Interviewer: How does a nanobody grip a site where helices meet loops, mixing greasy side chains, charges and backbone groups that water competes for? Our target is a bacterial carrier domain-containing protein.

Target sequence: MTQAIKEKVRTFIIENFLFGDTSYDLADTASMIENDIIDSTGVLELVAFIEDQFGIAMADADIVPANLDSLARISAFIAAKAVPVTA

Starting nanobody: ELQLVESGGGLVQAGGSLTVSCAASGFTLSKYNMGWSRQAPGKERELVAYIFIGGLTEYEDTVKGRFTISRDNAKNTLYLQMNSLKPEDTAMYYCARARPGTRTLAYWGQGTQVTVSG

The predicted pose of the binder on its target:
């Protein structure tokens, strides 16, 4: 489950923040802010991507580095919105 | 009115294949996260397959590689293709739609029975 989400996020990051450079070694835990991969405009694009592709409404409280500053954090945030089986 | 109507269930032998369908009305299927759940007699309902608005799919571990969720937006219909069926796949299969803006499945149909013999 989480691996498919992570790969979709990785593709988005490569295409939109790394200019399509698939040779860039983006470690799962690497800070996107500290590595100059994302800025404030990029955060808005990332939020739109999450809402458009995963159907998750993001509140202002969700838009924080703890949720969004690395591939691993973004992937975990999206996975934490997973739906339990219900009756 | 929101409506989900499942069809295509039936009796199939082990190792066989079957596709179940879910016709949606009252909403545009591609605007919501969708899924299939199943419930065997005496068991809790479990999520089988999930498709996000953007097209990404997720599967329960025991069906991964055998089942495929898909949608036909022109027909407003969700599908579950089931291959390499096993007797333990026998269950009532329910189509489900998420609440708006969430991943939480909350609306489902009456179900279609799939029975795998052998």
């Amino acid at each position: 489950m989480t691996q498919a989400i992570k790969e979709k996020v990785r593709t988005f990051i490569i295409e939109n923040f790394l200019f399509g450079d698939t040779s860039y070694d983006l470690a799962d835990t690497a800070s996107m802010i500290e590595n100059d991969i994302i800025d404030s405009t990029g955060v808005l694009e990332l939020v739109a991507f999450i809402e458009d592709q995963f159907g998750i409404a993001m509140a202002d409280a969700d838009i924080v580095p703890a949720n969004l500053d690395s591939l691993a954090r973004i992937s975990a945030f999206i996975a934490a919105k997973a739906v339990p089986v219900t009756a | 009115e929101l409506q989900l109507v499942e069809s295509g269930g039936g009796l199939v032998q082990a190792g066989g294949s079957l596709t179940v369908s879910c016709a949606a009305s009252g909403f545009t299927l591609s605007k919501y996260n969708m899924g299939w759940s199943r419930q065997a007699p005496g068991k809790e309902r479990e999520l089988v397959a999930y498709i996000f608005i953007g097209g990404l799919t997720e599967y329960e571990d025991t069906v991964k590689g055998r089942f495929t969720i898909s949608r036909d937006n022109a027909k407003n219909t969700l599908y579950l293709q089931m291959n390499s069926l096993k007797p333990e796949d026998t269950a009532m299969y329910y189509c489900a739609r998420a609440r708006p803006g969430t991943r939480t499945l909350a609306y489902w149909g009456q179900g279609t029975q799939v029975t795998v013999s052998g």

Designer: Every structure and binding effect here is computed, not measured. Numbering is sequential along each chain, with no antibody scheme. The best design so far serves as the template for each trial.

Interviewer: The binder's Gly54, in CDR2, shares a backbone hydrogen bond with target Gln53. Does G54L retain less predicted affinity than the template?

Designer: Yes, it retains less, and its placement is uncertain. Glycine may allow a backbone shape or close approach that leucine cannot.

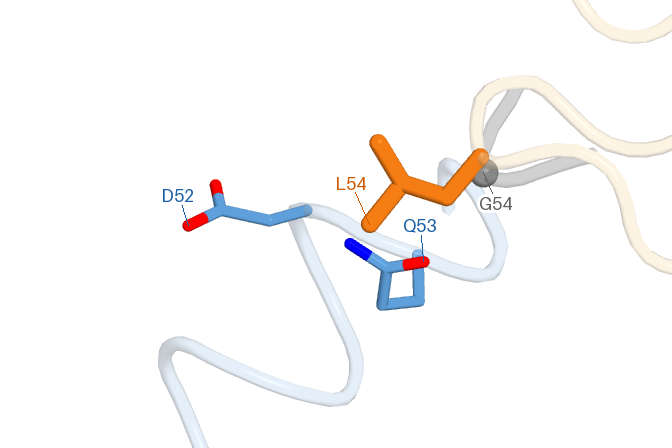
G54L overlaid on the earlier pose near target Asp52 and Gln53, with the old side chain gray, the new orange and target residues blue. In every panel, a dashed line is a polar contact in that particular model; the description keeps to bonds found in a majority of the models.

Interviewer: In CDR2, Glu58 rests against target Met1. In CDR3, Arg103 touches target Ile56, Lys81 and Ala82 and hydrogen-bonds to Ile78's backbone. How should E58D+R103T rank against the template?

Designer: Above it in predicted binding, so both changes carry forward. Asp58 touches target Met1 and Ala4 and bonds to Met1's backbone. Thr103 keeps arginine's packing partners and bonds instead to the backbone of target Lys81 and Ala82. The binder's Tyr50 and Phe52 also gain contact with Met1. Shorter side chains may allow closer seating, but neither change can be credited alone.

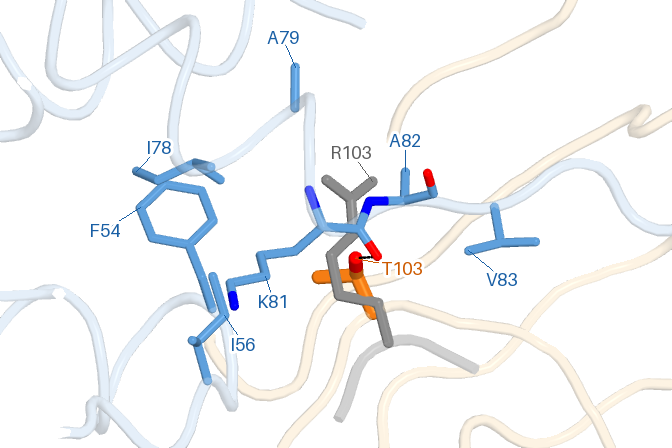
R103T among target Ile56, Ile78, Lys81 and Ala82.

Interviewer: Tyr50, in CDR2, now lies against target Met1. Does Y50H strengthen the binder's hold?

Designer: No, predicted binding gets far weaker, with no reliable placement. Histidine's smaller, more polar ring probably covers methionine less well.

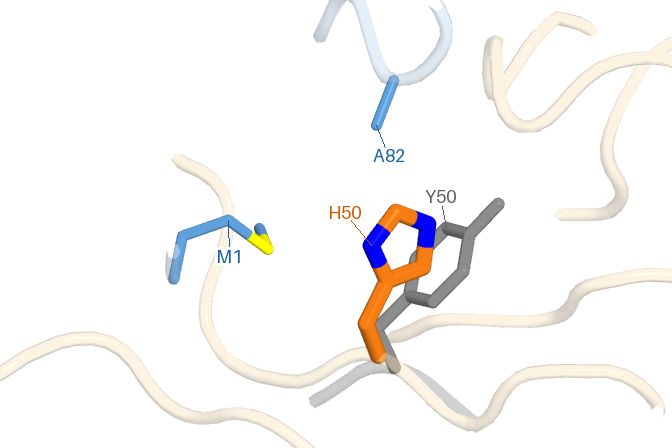
Y50H with target Met1 and Ala82.

Interviewer: The binder's Tyr50 and Phe52 both touch target Met1, and Phe52 also reaches target Ile5 and Phe54. Does Y50Q+F52Q retain less affinity?

Designer: Yes, far less is predicted, and the binding position is unresolved. Flexible amides are probably poor substitutes for aromatic rings on this hydrophobic patch.

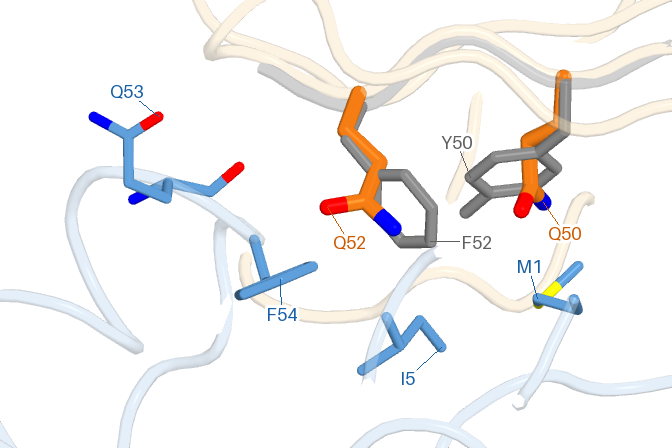
Y50Q+F52Q overlaid on the earlier pose near target Met1, Ile5 and Phe54.

Interviewer: The binder's Phe52 covers that patch, while Gly101, in CDR3, pairs backbones with target Ala57. Where does F52P+G101S rank?

Designer: Far below the template in modelled binding, without a dependable structure. Proline removes the aromatic ring and a backbone donor, while serine may crowd CDR3. Either could be responsible.

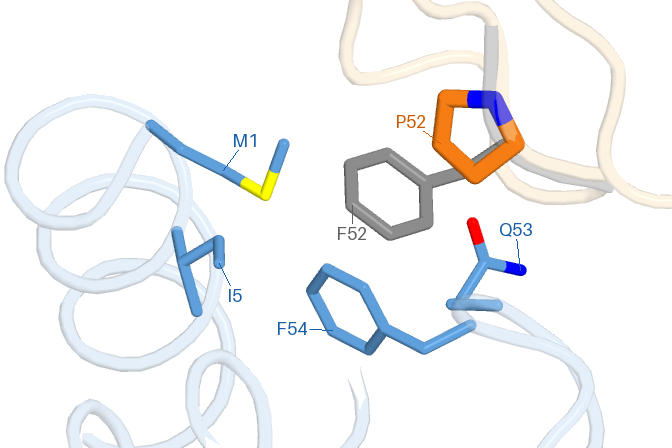
F52P overlaid on the earlier pose beside target Met1, Ile5 and Phe54.

Interviewer: Leu56, in CDR2, leans on target Lys8 and Phe54, and the binder's Gly101 bonds to target Ala57. Does L56G+G101N strengthen the hold?

Designer: No, predicted binding gets much weaker, and the contacts are uncertain. Lost leucine packing, lost glycine flexibility at 101, or both could explain it.

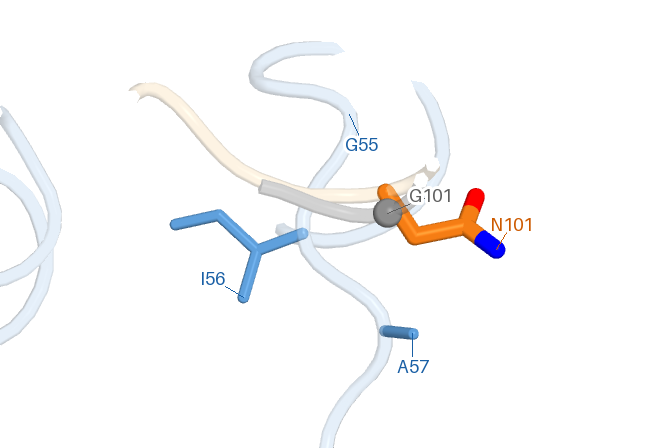
G101N overlaid on the earlier pose by target Gly55, Ile56 and Ala57.

Interviewer: The binder's Leu56 meets target Lys8 and Phe54, and its Asp58 meets target Met1 and Ala4. Does L56F+D58E retain less affinity?

Designer: Yes, less is expected, and no clear arrangement emerges. Both side chains grow, which may crowd the target's first helix or disturb the bond to Met1.

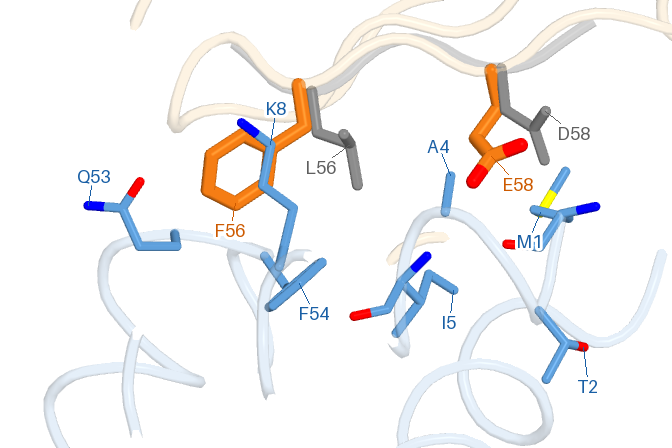
L56F+D58E near target Met1, Ala4, Lys8 and Phe54.

Interviewer: Starting from those same contacts, how should L56V+D58S rank?

Designer: About level in predicted binding, so the template stays. Val56 touches target Ala4, Lys8 and Phe54. Ser58 loses Ala4 but keeps the contact and backbone bond with target Met1. Together, the smaller pair seems to do much the same job.

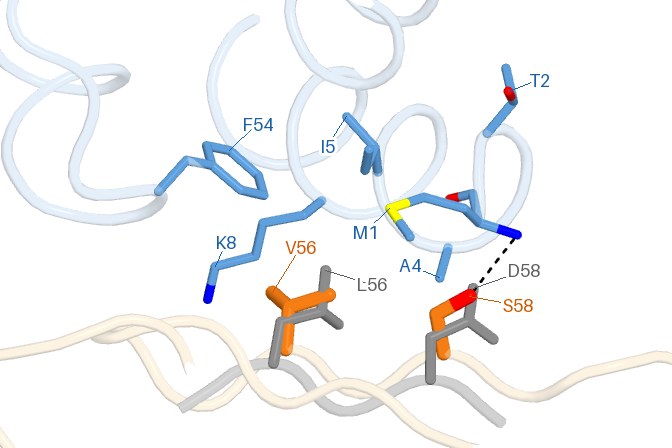
L56V+D58S near target Met1, Ala4, Lys8 and Phe54.

Interviewer: Does L56P, replacing only the leucine against target Lys8 and Phe54, strengthen binding?

Designer: No, computed binding gets weaker, and the complex is poorly defined. Proline is nonpolar too, but its ring may distort the CDR2 backbone.

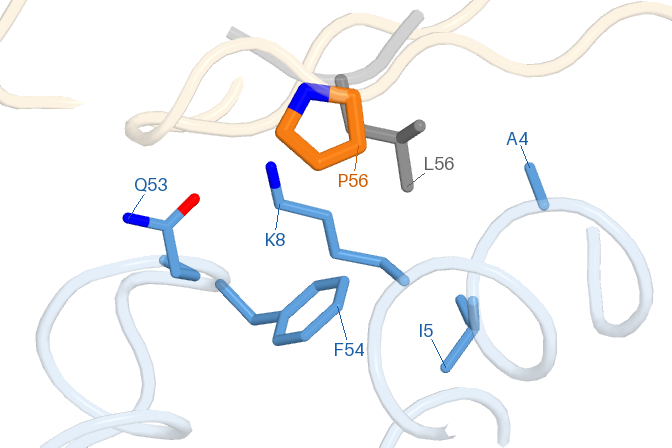
L56P beside target Ala4, Lys8 and Phe54.

Interviewer: The binder's Tyr50 covers target Met1, while its Thr104 touches target Val83 and bonds to Lys81's backbone. Does Y50A+T104S retain less affinity?

Designer: Yes, far less in the prediction, with no trustworthy placement. Losing tyrosine's ring is a plausible cause, given Y50H, though serine may contribute.

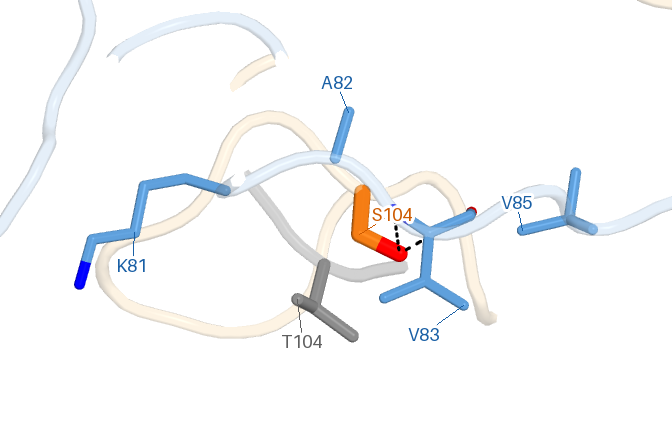
T104S near target Lys81, Ala82 and Val83.

Interviewer: Asn33, in CDR1, bonds to the backbone of target Phe54, as the binder's Asp58 does to target Met1. Where does N33S+D58E rank?

Designer: Far below the template in predicted binding, and its geometry is unsettled. Hydrogen bonds depend on reach, so shortening one side chain and lengthening the other might spoil either bond.

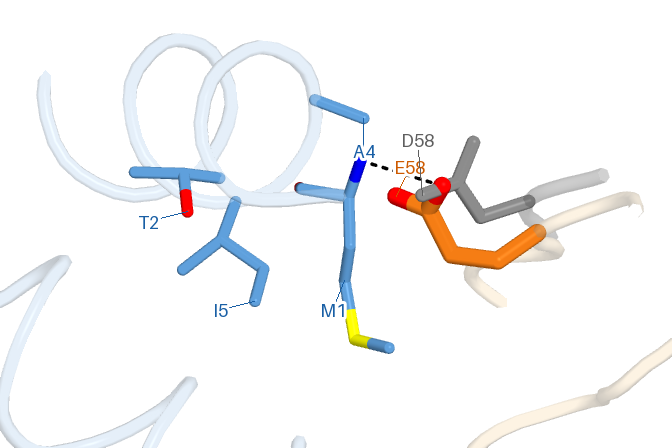
D58E beside target Met1 and Ala4.

Interviewer: The binder's Tyr50 contacts target Met1, and its Leu105 only grazes target Val85. Does Y50W+L105F strengthen the hold?

Designer: No, modelled binding gets weaker, without a convincing fit. Aromatic character alone may not suffice at 50, although the added ring at 105 could also be responsible.

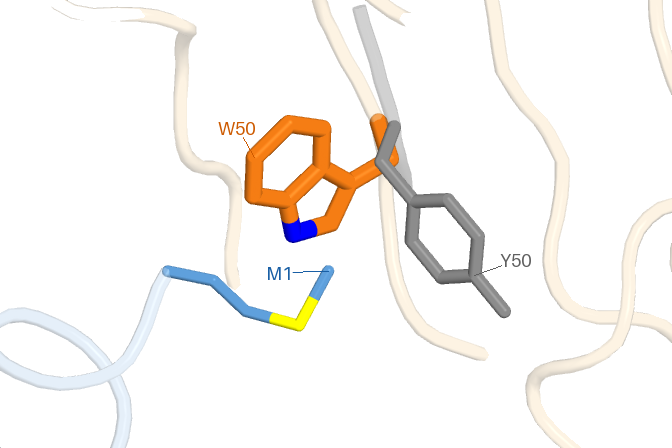
Y50W with target Met1.

Interviewer: The binder's Gly54 bonds to target Gln53, and its Leu56 touches target Lys8 and Phe54. Does G54Y+L56Q retain less affinity?

Designer: Yes, much less is predicted, and I cannot assign contacts reliably. Bulk at 54 may again interfere, while glutamine may weaken the nonpolar packing at 56.

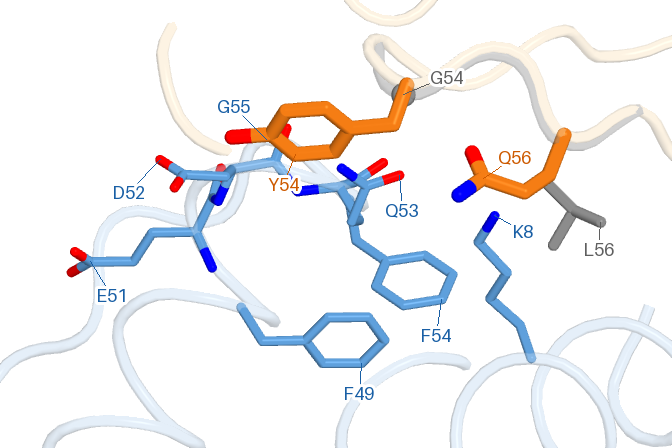
G54Y+L56Q overlaid on the earlier pose near target Lys8, Gln53 and Phe54.

Interviewer: The binder's Thr103 touches target Ile56, Lys81 and Ala82, bonding to the backbone of the latter two. How should T103L rank?

Designer: Above the template in predicted binding, and it becomes the new template. Leu103 keeps those neighbours, adds target Ile78 and bonds backbone to backbone with Lys81, though the Ala82 bond goes. Filling this largely hydrophobic recess seems worth more than threonine's hydroxyl.

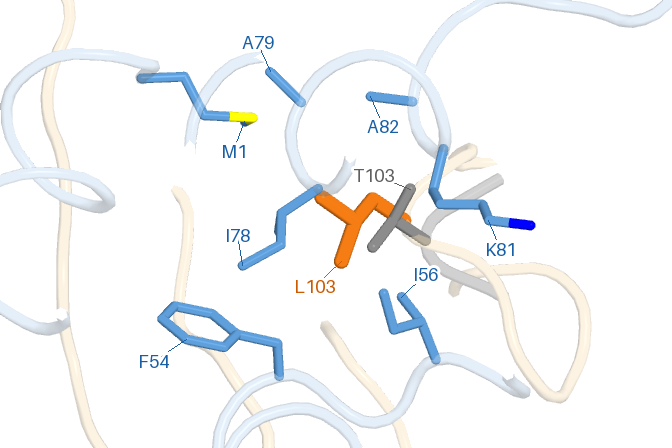
T103L among target Ile56, Ile78, Lys81 and Ala82.

Interviewer: Next door in CDR3, Thr102 just brushes target Gly55, Ile56 and Lys81. Does T102S strengthen binding?

Designer: No, predicted binding gets weaker. Ser102 makes a backbone hydrogen bond with target Gly55, so the contacts don't explain the loss. Threonine's branch might help shape the loop.

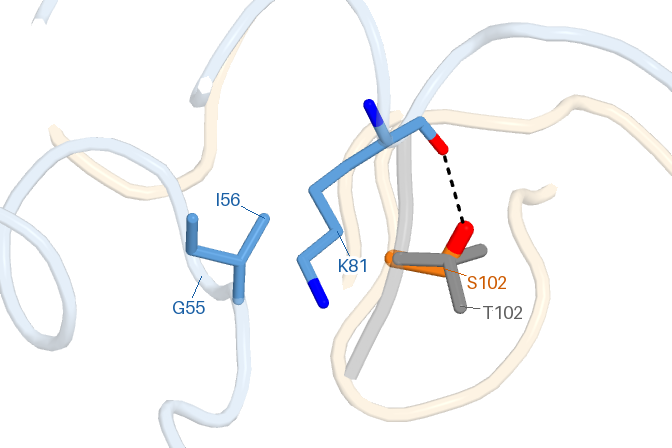
T102S near target Gly55, Ile56 and Lys81.

Interviewer: The binder's Thr104 now bonds to the backbone of target Lys81 and Ala82. Does T104E retain less affinity?

Designer: No, it is predicted to hold far more, and the change carries forward. Glu104 pairs backbones with target Lys81 and lies against Ala82 and Pro84. Its longer side chain may fit better where the helix ends. Attraction to lysine is conceivable, but the contacts show no salt bridge.

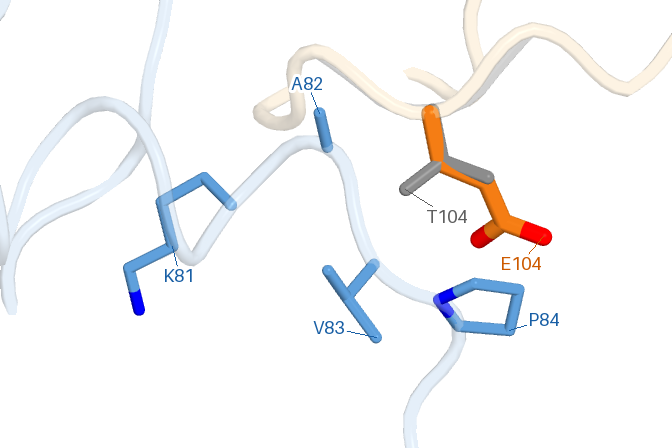
T104E beside target Lys81, Ala82 and Pro84.

Interviewer: The binder's Gly101 still bonds to target Ala57, and its Thr102 skims target Gly55, Ile56 and Lys81. Where does G101V+T102M rank?

Designer: Far below the template in computed binding. Val101 touches target Ile56 and Ala57 but lacks the backbone bond, while Met102 remains peripheral. The binder's Ile53 also loses contact with target Gln53. Valine may push the backbones apart, though its effect isn't isolated.

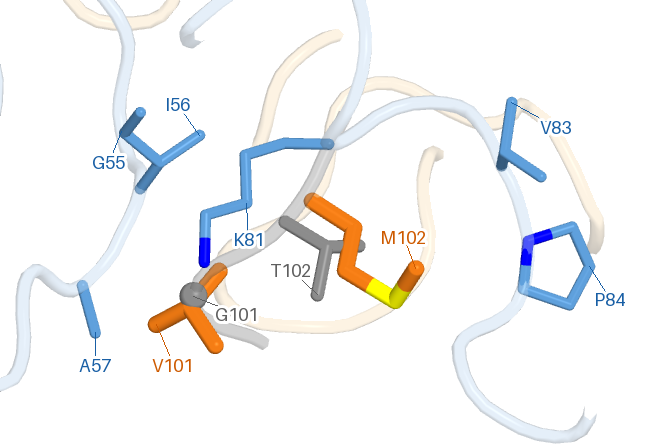
G101V+T102M near target Gly55, Ile56, Ala57 and Lys81.

Interviewer: The binder's Asn33 bonds to target Phe54's backbone, while its Asp58 bonds to target Met1 and touches Ala4. Does N33I+D58W strengthen the hold?

Designer: No, expected binding gets far weaker, with no credible placement. Isoleucine's side chain cannot hydrogen-bond, and tryptophan may be too large beside the start of the target chain.

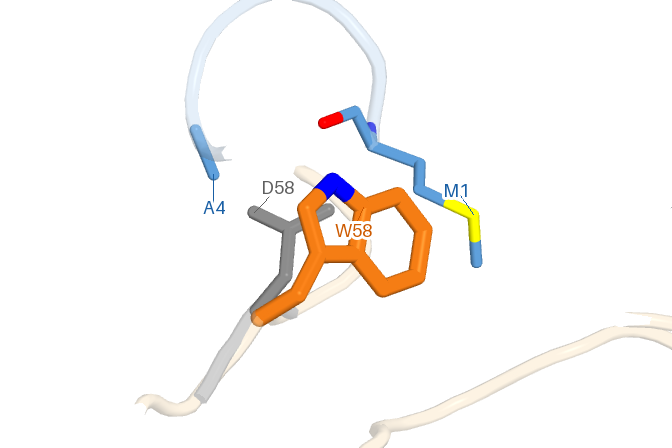
D58W overlaid on the earlier pose by target Met1 and Ala4.

Interviewer: Ile53, in CDR2, lies along target Gln53, Phe54 and Gly55. Does I53T retain less affinity?

Designer: No, predicted affinity is about the same, so isoleucine stays. Thr53 touches target Gly55 and bonds to the backbone of Asp52 and Gly55. New hydrogen bonds may offset the lost packing.

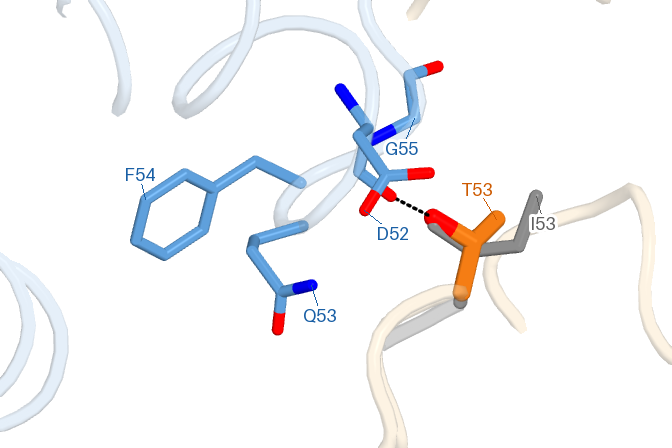
I53T beside target Asp52, Gln53, Phe54 and Gly55.

Interviewer: Which design comes out best overall?

Designer: The one carrying E58D+R103L+T104E. Its predicted binding is far better than the starting nanobody's, and its interface is modelled with confidence.

Final sequence: ELQLVESGGGLVQAGGSLTVSCAASGFTLSKYNMGWSRQAPGKERELVAYIFIGGLTDYEDTVKGRFTISRDNAKNTLYLQMNSLKPEDTAMYYCARARPGTLELAYWGQGTQVTVSG

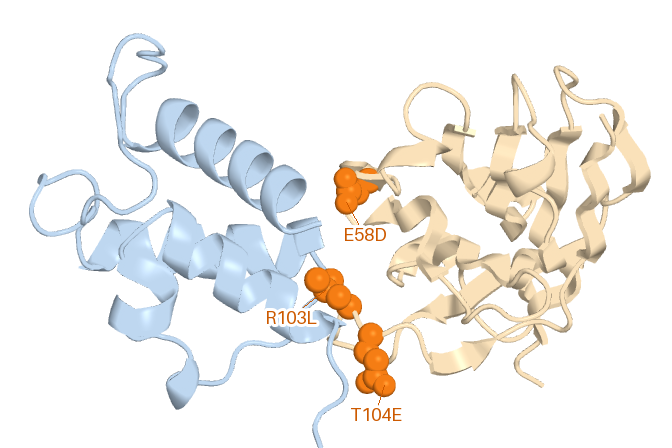
The final complex, with the target pale blue, the binder pale orange and the side chains changed from the start as orange spheres.

Interviewer: What does this target want from a binder?

Designer: The predictions favor hydrophobic cover in two places. The binder's Tyr50 and Phe52 put aromatic rings on target Met1, with Phe52 reaching target Ile5 and Phe54. Nearby, the binder's modest, nonpolar Leu56 meets target Ala4 and Lys8. In CDR3, Leu103 fills the recess around target Phe54, Ile56 and Ile78, with Glu104 alongside at the helix end.

They also favor hydrogen bonds to the target's backbone, from short polar side chains at binder positions 33 and 58 and from the main chain at Gly54, Gly101, Leu103 and Glu104. Threonine is preferred to serine at 102. Position 53 accepts isoleucine or threonine, and Val56 with Ser58 is tolerated as a pair.

They disfavor replacing either glycine or either aromatic residue, putting proline at 52 or 56, and enlarging residue 58. Much of that evidence comes from paired changes, so the clearest individual warnings are G54L, Y50H, L56P and T102S.